The site on this DUF1905 domain-containing protein from Actinomycetota posed a mixed chemical problem. It presented exposed aromatic side chains on strands and loops, together with positively charged arginines and a lysine, so a binder had to cover nonpolar surface while accommodating charges that need water or a polar partner.

Target sequence: MTEGSRFTAPLWRSQTVDAWHFVTLPPDAAALVGERPRPQRGFGSVRVQVRVGSTIWRTSVFPDRASASYLLPVKRSVRLAEDLEEGEPVTISLEVLE

Starting minibinder, 75 residues: EKEKKYYLFFLYDKDGNLVKMSSTEAKSDKYTYTFDGVTVTVSGLKYDEDAAPKPYTFTDKDGNTHVLVVPTQKQ

All structures and binding outcomes described here were computational predictions, and none was measured.

The starting design laid strand residues across target W20, F22, F43 and F62, while acidic loop residues paired with target K75 and R76. Each mutant was made from the current lead and compared with it. Target residues are labelled as such, and all others belong to the binder.

## Mutant 1: L8R, Y12A, P53R

With L8R, Y12A and P53R, the mutant ranked far lower than the starting design, and no reliable pose emerged. L8 had contacted target V17, W20 and F22, Y12 target F43 and P63, and P53 target S60 and F62. Introducing charges at these largely nonpolar contacts and removing a ring were all plausible causes, but could not be separated.

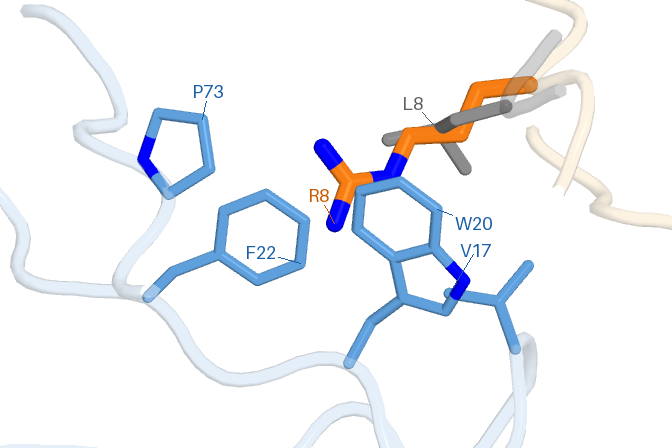
L8R laid onto the earlier design's pose, with the old side chain in gray, the new one in orange and target V17, W20, F22 and P73 in blue. The close-ups each come from a single predicted structure, whose polar contacts are dashed; the discussion ignores those that don't recur across predictions.

## Mutant 2: A51Y

A51Y ranked lower. Like alanine, tyrosine at this loop position only grazed target R47, so the ring added little interface. N17 reached target R65, but S23 lost its packing against target W20, and A52 its contact with target R47.

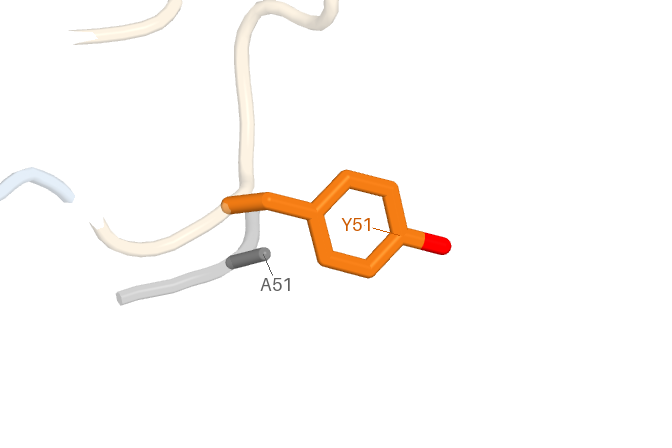
A51Y, with no target residue near enough to be drawn.

## Mutant 3: K54T, V67T

K54T with V67T left the rank about the same and was not retained. Loop position 54 went from no steady contact to a marginal one with target R41. T67, similar in shape to valine, preserved the strand's contact with target F43.

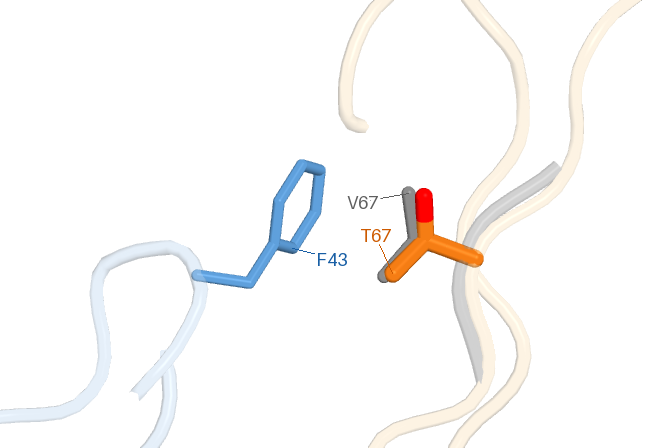
V67T beside target F43.

## Mutant 4: A52G

The A52G substitution lowered the rank. Alanine had rested against target R47, whereas glycine only skimmed target R47 and R58. The pose shifted, perhaps because the loop became more flexible. New contacts formed, but the losses included the E49 salt bridge to target K75 and the D50 backbone hydrogen bond to target R47.

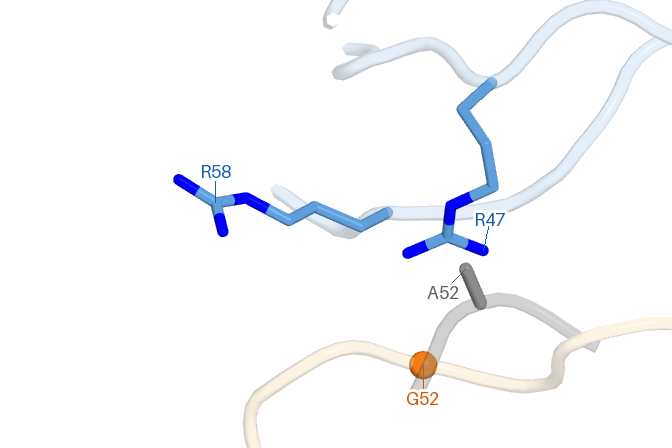
A52G near target R47 and R58, with the old binder laid onto the new pose.

## Mutant 5: P71A

P71A ranked higher and became the current lead. Both residues contacted target F62, but alanine restores a backbone NH and generally fits a strand better than proline, which may explain the gain. Elsewhere, M21 reached target W12 and Q75 reached target R76, while L8 and S23 left target V17 and E49 lost its salt bridge.

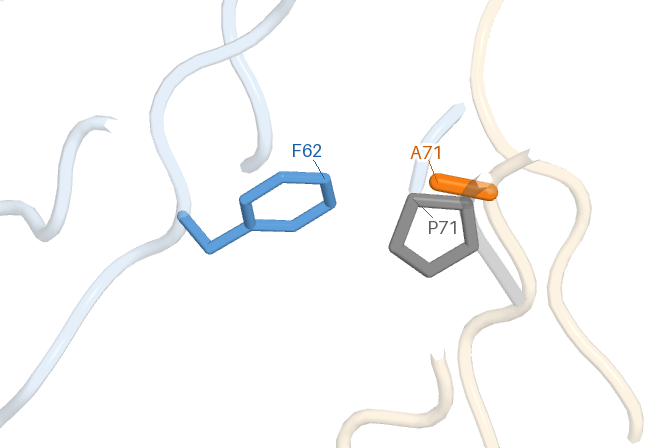
P71A beside target F62.

## Mutant 6: F10M, A52D, Q75H

Together, F10M, A52D and Q75H ranked lower than the current lead. Strand position 10 kept target F62 but lost target F22, and terminal position 75 exchanged target W20 and R76 for target A19. A new salt bridge from D52 to target R41 apparently did not offset the reduced aromatic coverage.

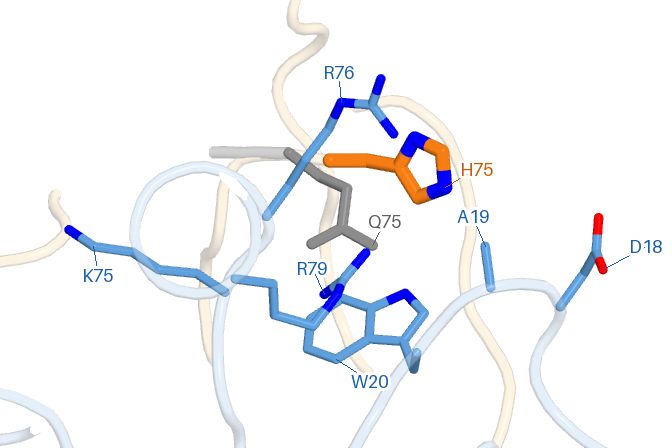
Q75H among target D18, A19, W20, K75, R76 and R79.

## Mutant 7: P55S

The rank hardly moved with P55S, so proline was kept. Serine loosened this loop's contact with target F43, while A52 gained one with target R47. The proline contact therefore appeared dispensable.

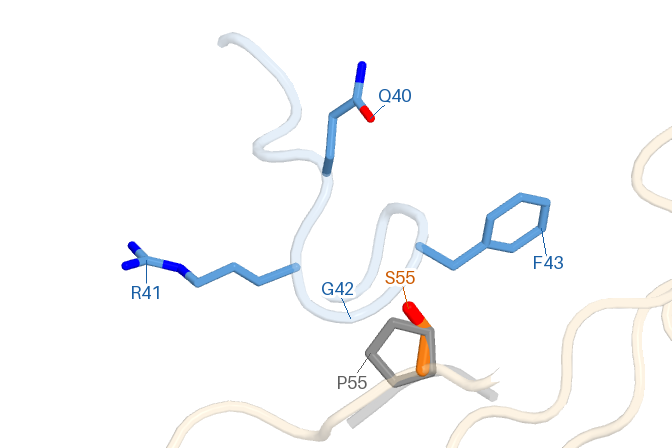
P55S near target Q40, R41, G42 and F43.

## Mutant 8: Q75T

Q75T ranked lower. Glutamine had lain against target W20 and R76, and threonine made only glancing contact with them. The shorter, branched side chain probably lacked the necessary reach.

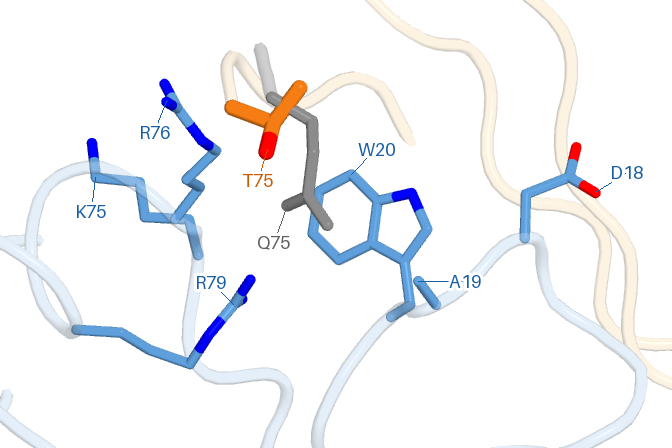
Q75T among target D18, A19, W20, K75, R76 and R79.

## Mutant 9: E1D, G16Q, Q73M

The mutant carrying E1D, G16Q and Q73M ranked higher, and all three substitutions entered the current lead. D1 formed a salt bridge with target R76, where E1 had made no steady contact. In a loop, Q16 met target F43 and P63 and hydrogen-bonded to the former's backbone, whereas glycine had only brushed target R65. On the last strand, the more hydrophobic M73 kept target W20 and K75 and added target P73. Any of the three could have contributed.

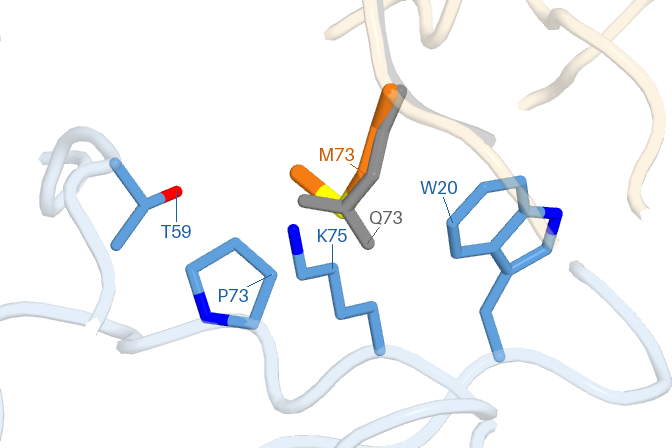
Q73M with target W20, T59, P73 and K75.

## Mutant 10: L8H, Q16Y, L18Q

Combining L8H, Q16Y and L18Q gave a far lower rank, and the binder could not be placed reliably. L8 had contacted target W20, Q16 target F43 and P63, and L18, marginally, target D64 and L71. A polar ring in place of L8 was a plausible cause, although the other substitutions could not be excluded.

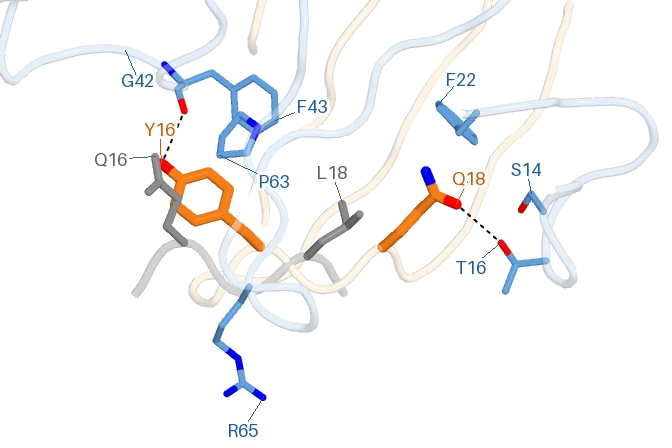
Q16Y and L18Q with target S14, T16, F22, G42, F43, P63 and R65.

## Mutant 11: V67I

V67I ranked about level with the current lead and was not adopted. Isoleucine met target F43 as valine had, and its extra carbon found no new partner. A52 lost contact with target R47.

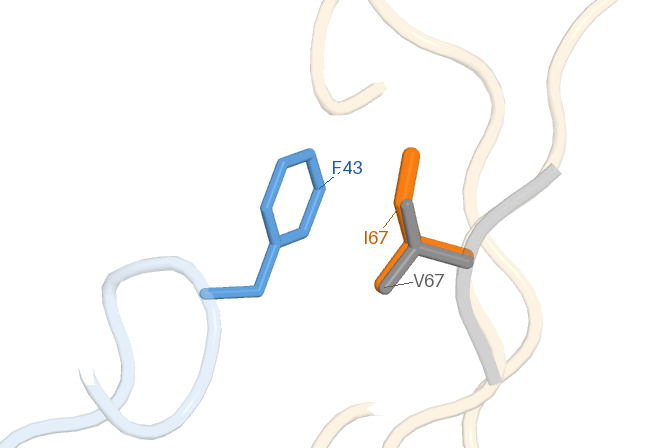
V67I beside target F43.

## Mutant 12: A51F, M73F

A lower rank followed A51F and M73F. Position 51 lost its slight contact with target R47. F73 retained target W20 and P73 but lost target K75, and Y6 parted from target W20. A rigid ring may have fitted there less well than flexible methionine, though an aromatic residue at position 51 had already been unfavorable alone.

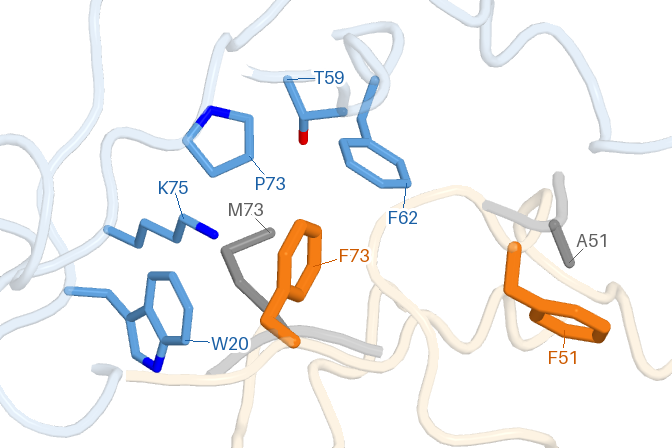
M73F and A51F with target W20, T59, F62, P73 and K75.

## Mutant 13: D50P, A51E

D50P with A51E ranked lower. Position 50 stayed at the fringe of target R47, E51 found no steady partner, and M73 traded target K75 for target F62. Proline may have constrained the loop, but the local contacts did not clearly explain the decline.

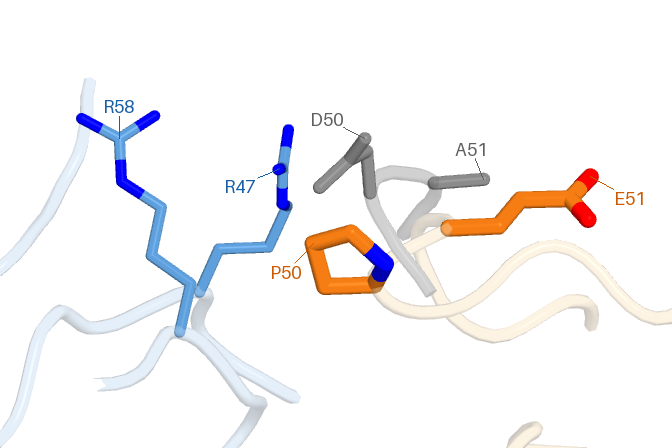
D50P and A51E near target R47 and R58.

## Mutant 14: L8R, D50L

The pairing of L8R and D50L ranked far lower and yielded no dependable pose. L8 had sat against target W20, while D50 had been peripheral to target R47. Every mutant with a polar or charged residue at position 8 had fared this way, suggesting a need for a nonpolar side chain, although none isolated that substitution.

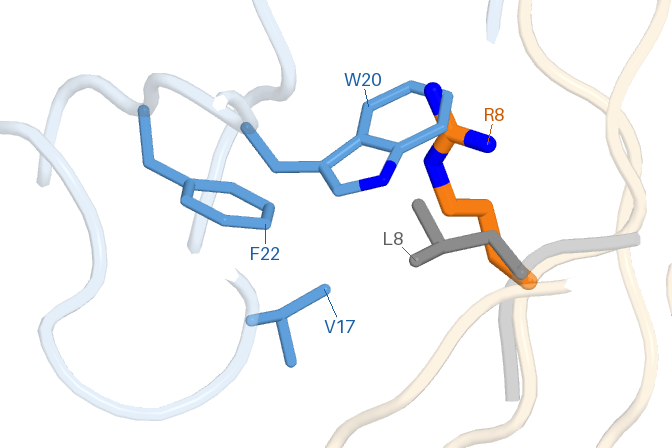
L8R laid onto the earlier design's pose, with target V17, W20 and F22.

## Mutant 15: Y6F

Y6F made no appreciable difference to the rank, and tyrosine stayed. Either ring reached from the first strand to target W20, so the hydroxyl seemed to contribute little.

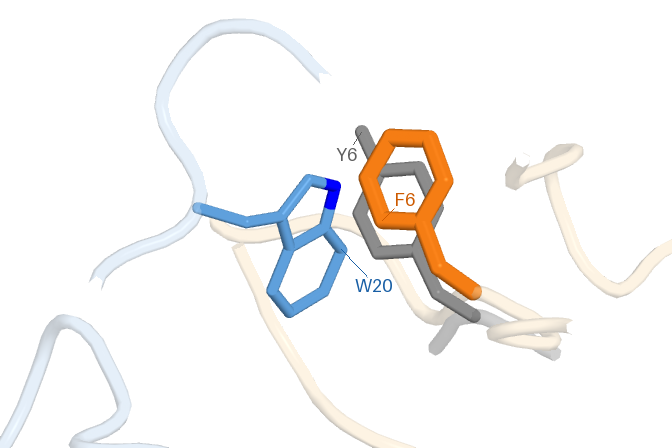
Y6F beside target W20.

## Mutant 16: Q75W

With Q75W, the design ranked lower. Tryptophan contacted target A19, W20 and R76 and formed a backbone-to-backbone hydrogen bond with the last. However, glutamine's hydrogen bond to the backbone of target A19 disappeared, as did the M73 contact with target K75. Added bulk apparently did not compensate.

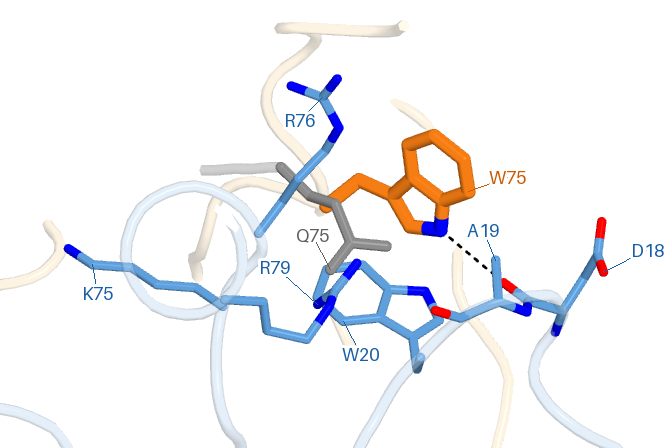
Q75W among target D18, A19, W20, K75, R76 and R79.

## Mutant 17: Y6E, Y12W

Y6E and Y12W together ranked far lower. E6 replaced ring packing against target W20 with a hydrogen bond, while S23 lost its own bond to that residue and M73 left target K75. W12 spread over target F43, F62, P63 and D64 but lacked tyrosine's hydrogen bond to the backbone of target P63. Either strand substitution could have driven the drop.

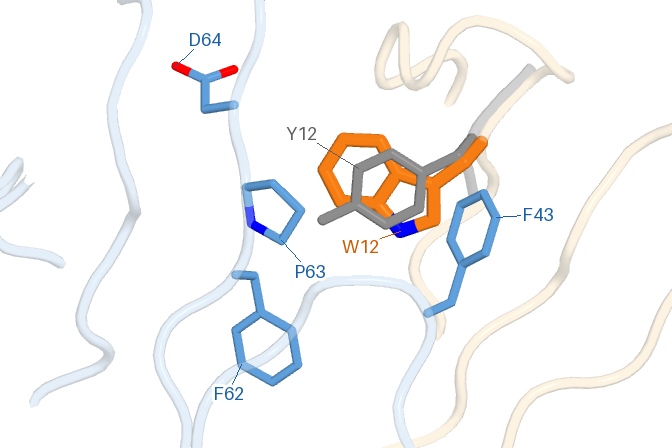
Y12W with target F43, F62, P63 and D64.

## Mutant 18: Q16R

Q16R ranked about the same and was not carried forward. Arginine stayed against target F43 without hydrogen-bonding to its backbone or reaching target P63, which suggested that neither interaction was essential.

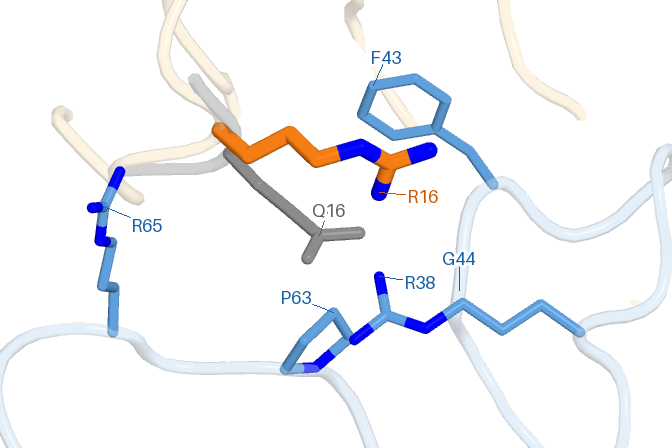
Q16R with target R38, F43, G44, P63 and R65.

## Mutant 19: L11N, V69Y

L11N with V69Y ranked higher and became the current lead. Strand position 11 made no steady target contact before or after. Y69 kept target F62 and contacted target G44 in place of target F43. Meanwhile, Q16 lost its hydrogen bond and its contact with target P63, and V67 left target F43. A broad ring may suit the backbone exposed at a glycine, but an indirect effect of L11N remained possible.

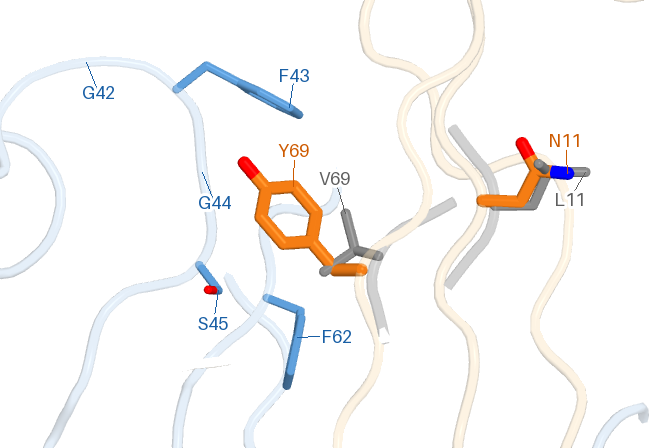
V69Y and L11N with target G42, F43, G44, S45 and F62.

## The final design

Mutant 19 was the best design overall and ranked far higher than the start, with a confidently predicted interface. It carried E1D, L11N, G16Q, V69Y, P71A and Q73M.

Final sequence: DKEKKYYLFFNYDKDQNLVKMSSTEAKSDKYTYTFDGVTVTVSGLKYDEDAAPKPYTFTDKDGNTHVLYVATMKQ

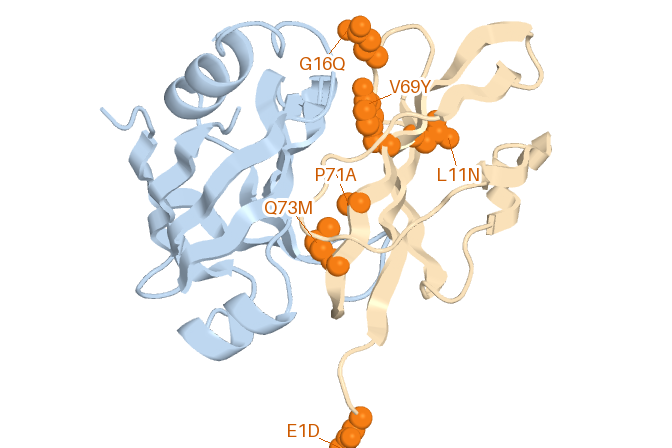
The final complex, with the target in pale blue, the binder in pale orange and side chains that differ from the start as orange spheres.

## What the target wants from a binder

The predictions favored strands that covered the target's aromatic residues with largely nonpolar side chains. Target W20 was met by an aromatic ring at position 6, leucine at 8 and methionine at 73, and target F22 by L8, F10 and M21. Target F62 was covered by F10, P53, Y69 and A71, and Y12 lay against target F43 and P63. Among the gains, only alanine over proline at position 71 was isolated by a single substitution.

Around this core, the favored design made specific polar contacts: S23 with target W20, Y12 and Q75 with the backbones of target P63 and A19, and acidic E3 and E49 with target R76 and K75. Glutamine outranked both smaller and larger replacements at position 75, whereas Y6F, Q16R, P55S and similarly shaped residues at 67 were tolerated.

The predictions argued against glycine at 52 and tyrosine at 51. On the less direct evidence of combined substitutions, they also disfavored other large residues at 51, polar or charged residues at 8, and giving up the rings at 6 and 10 or the hydrogen-bonding tyrosine at 12.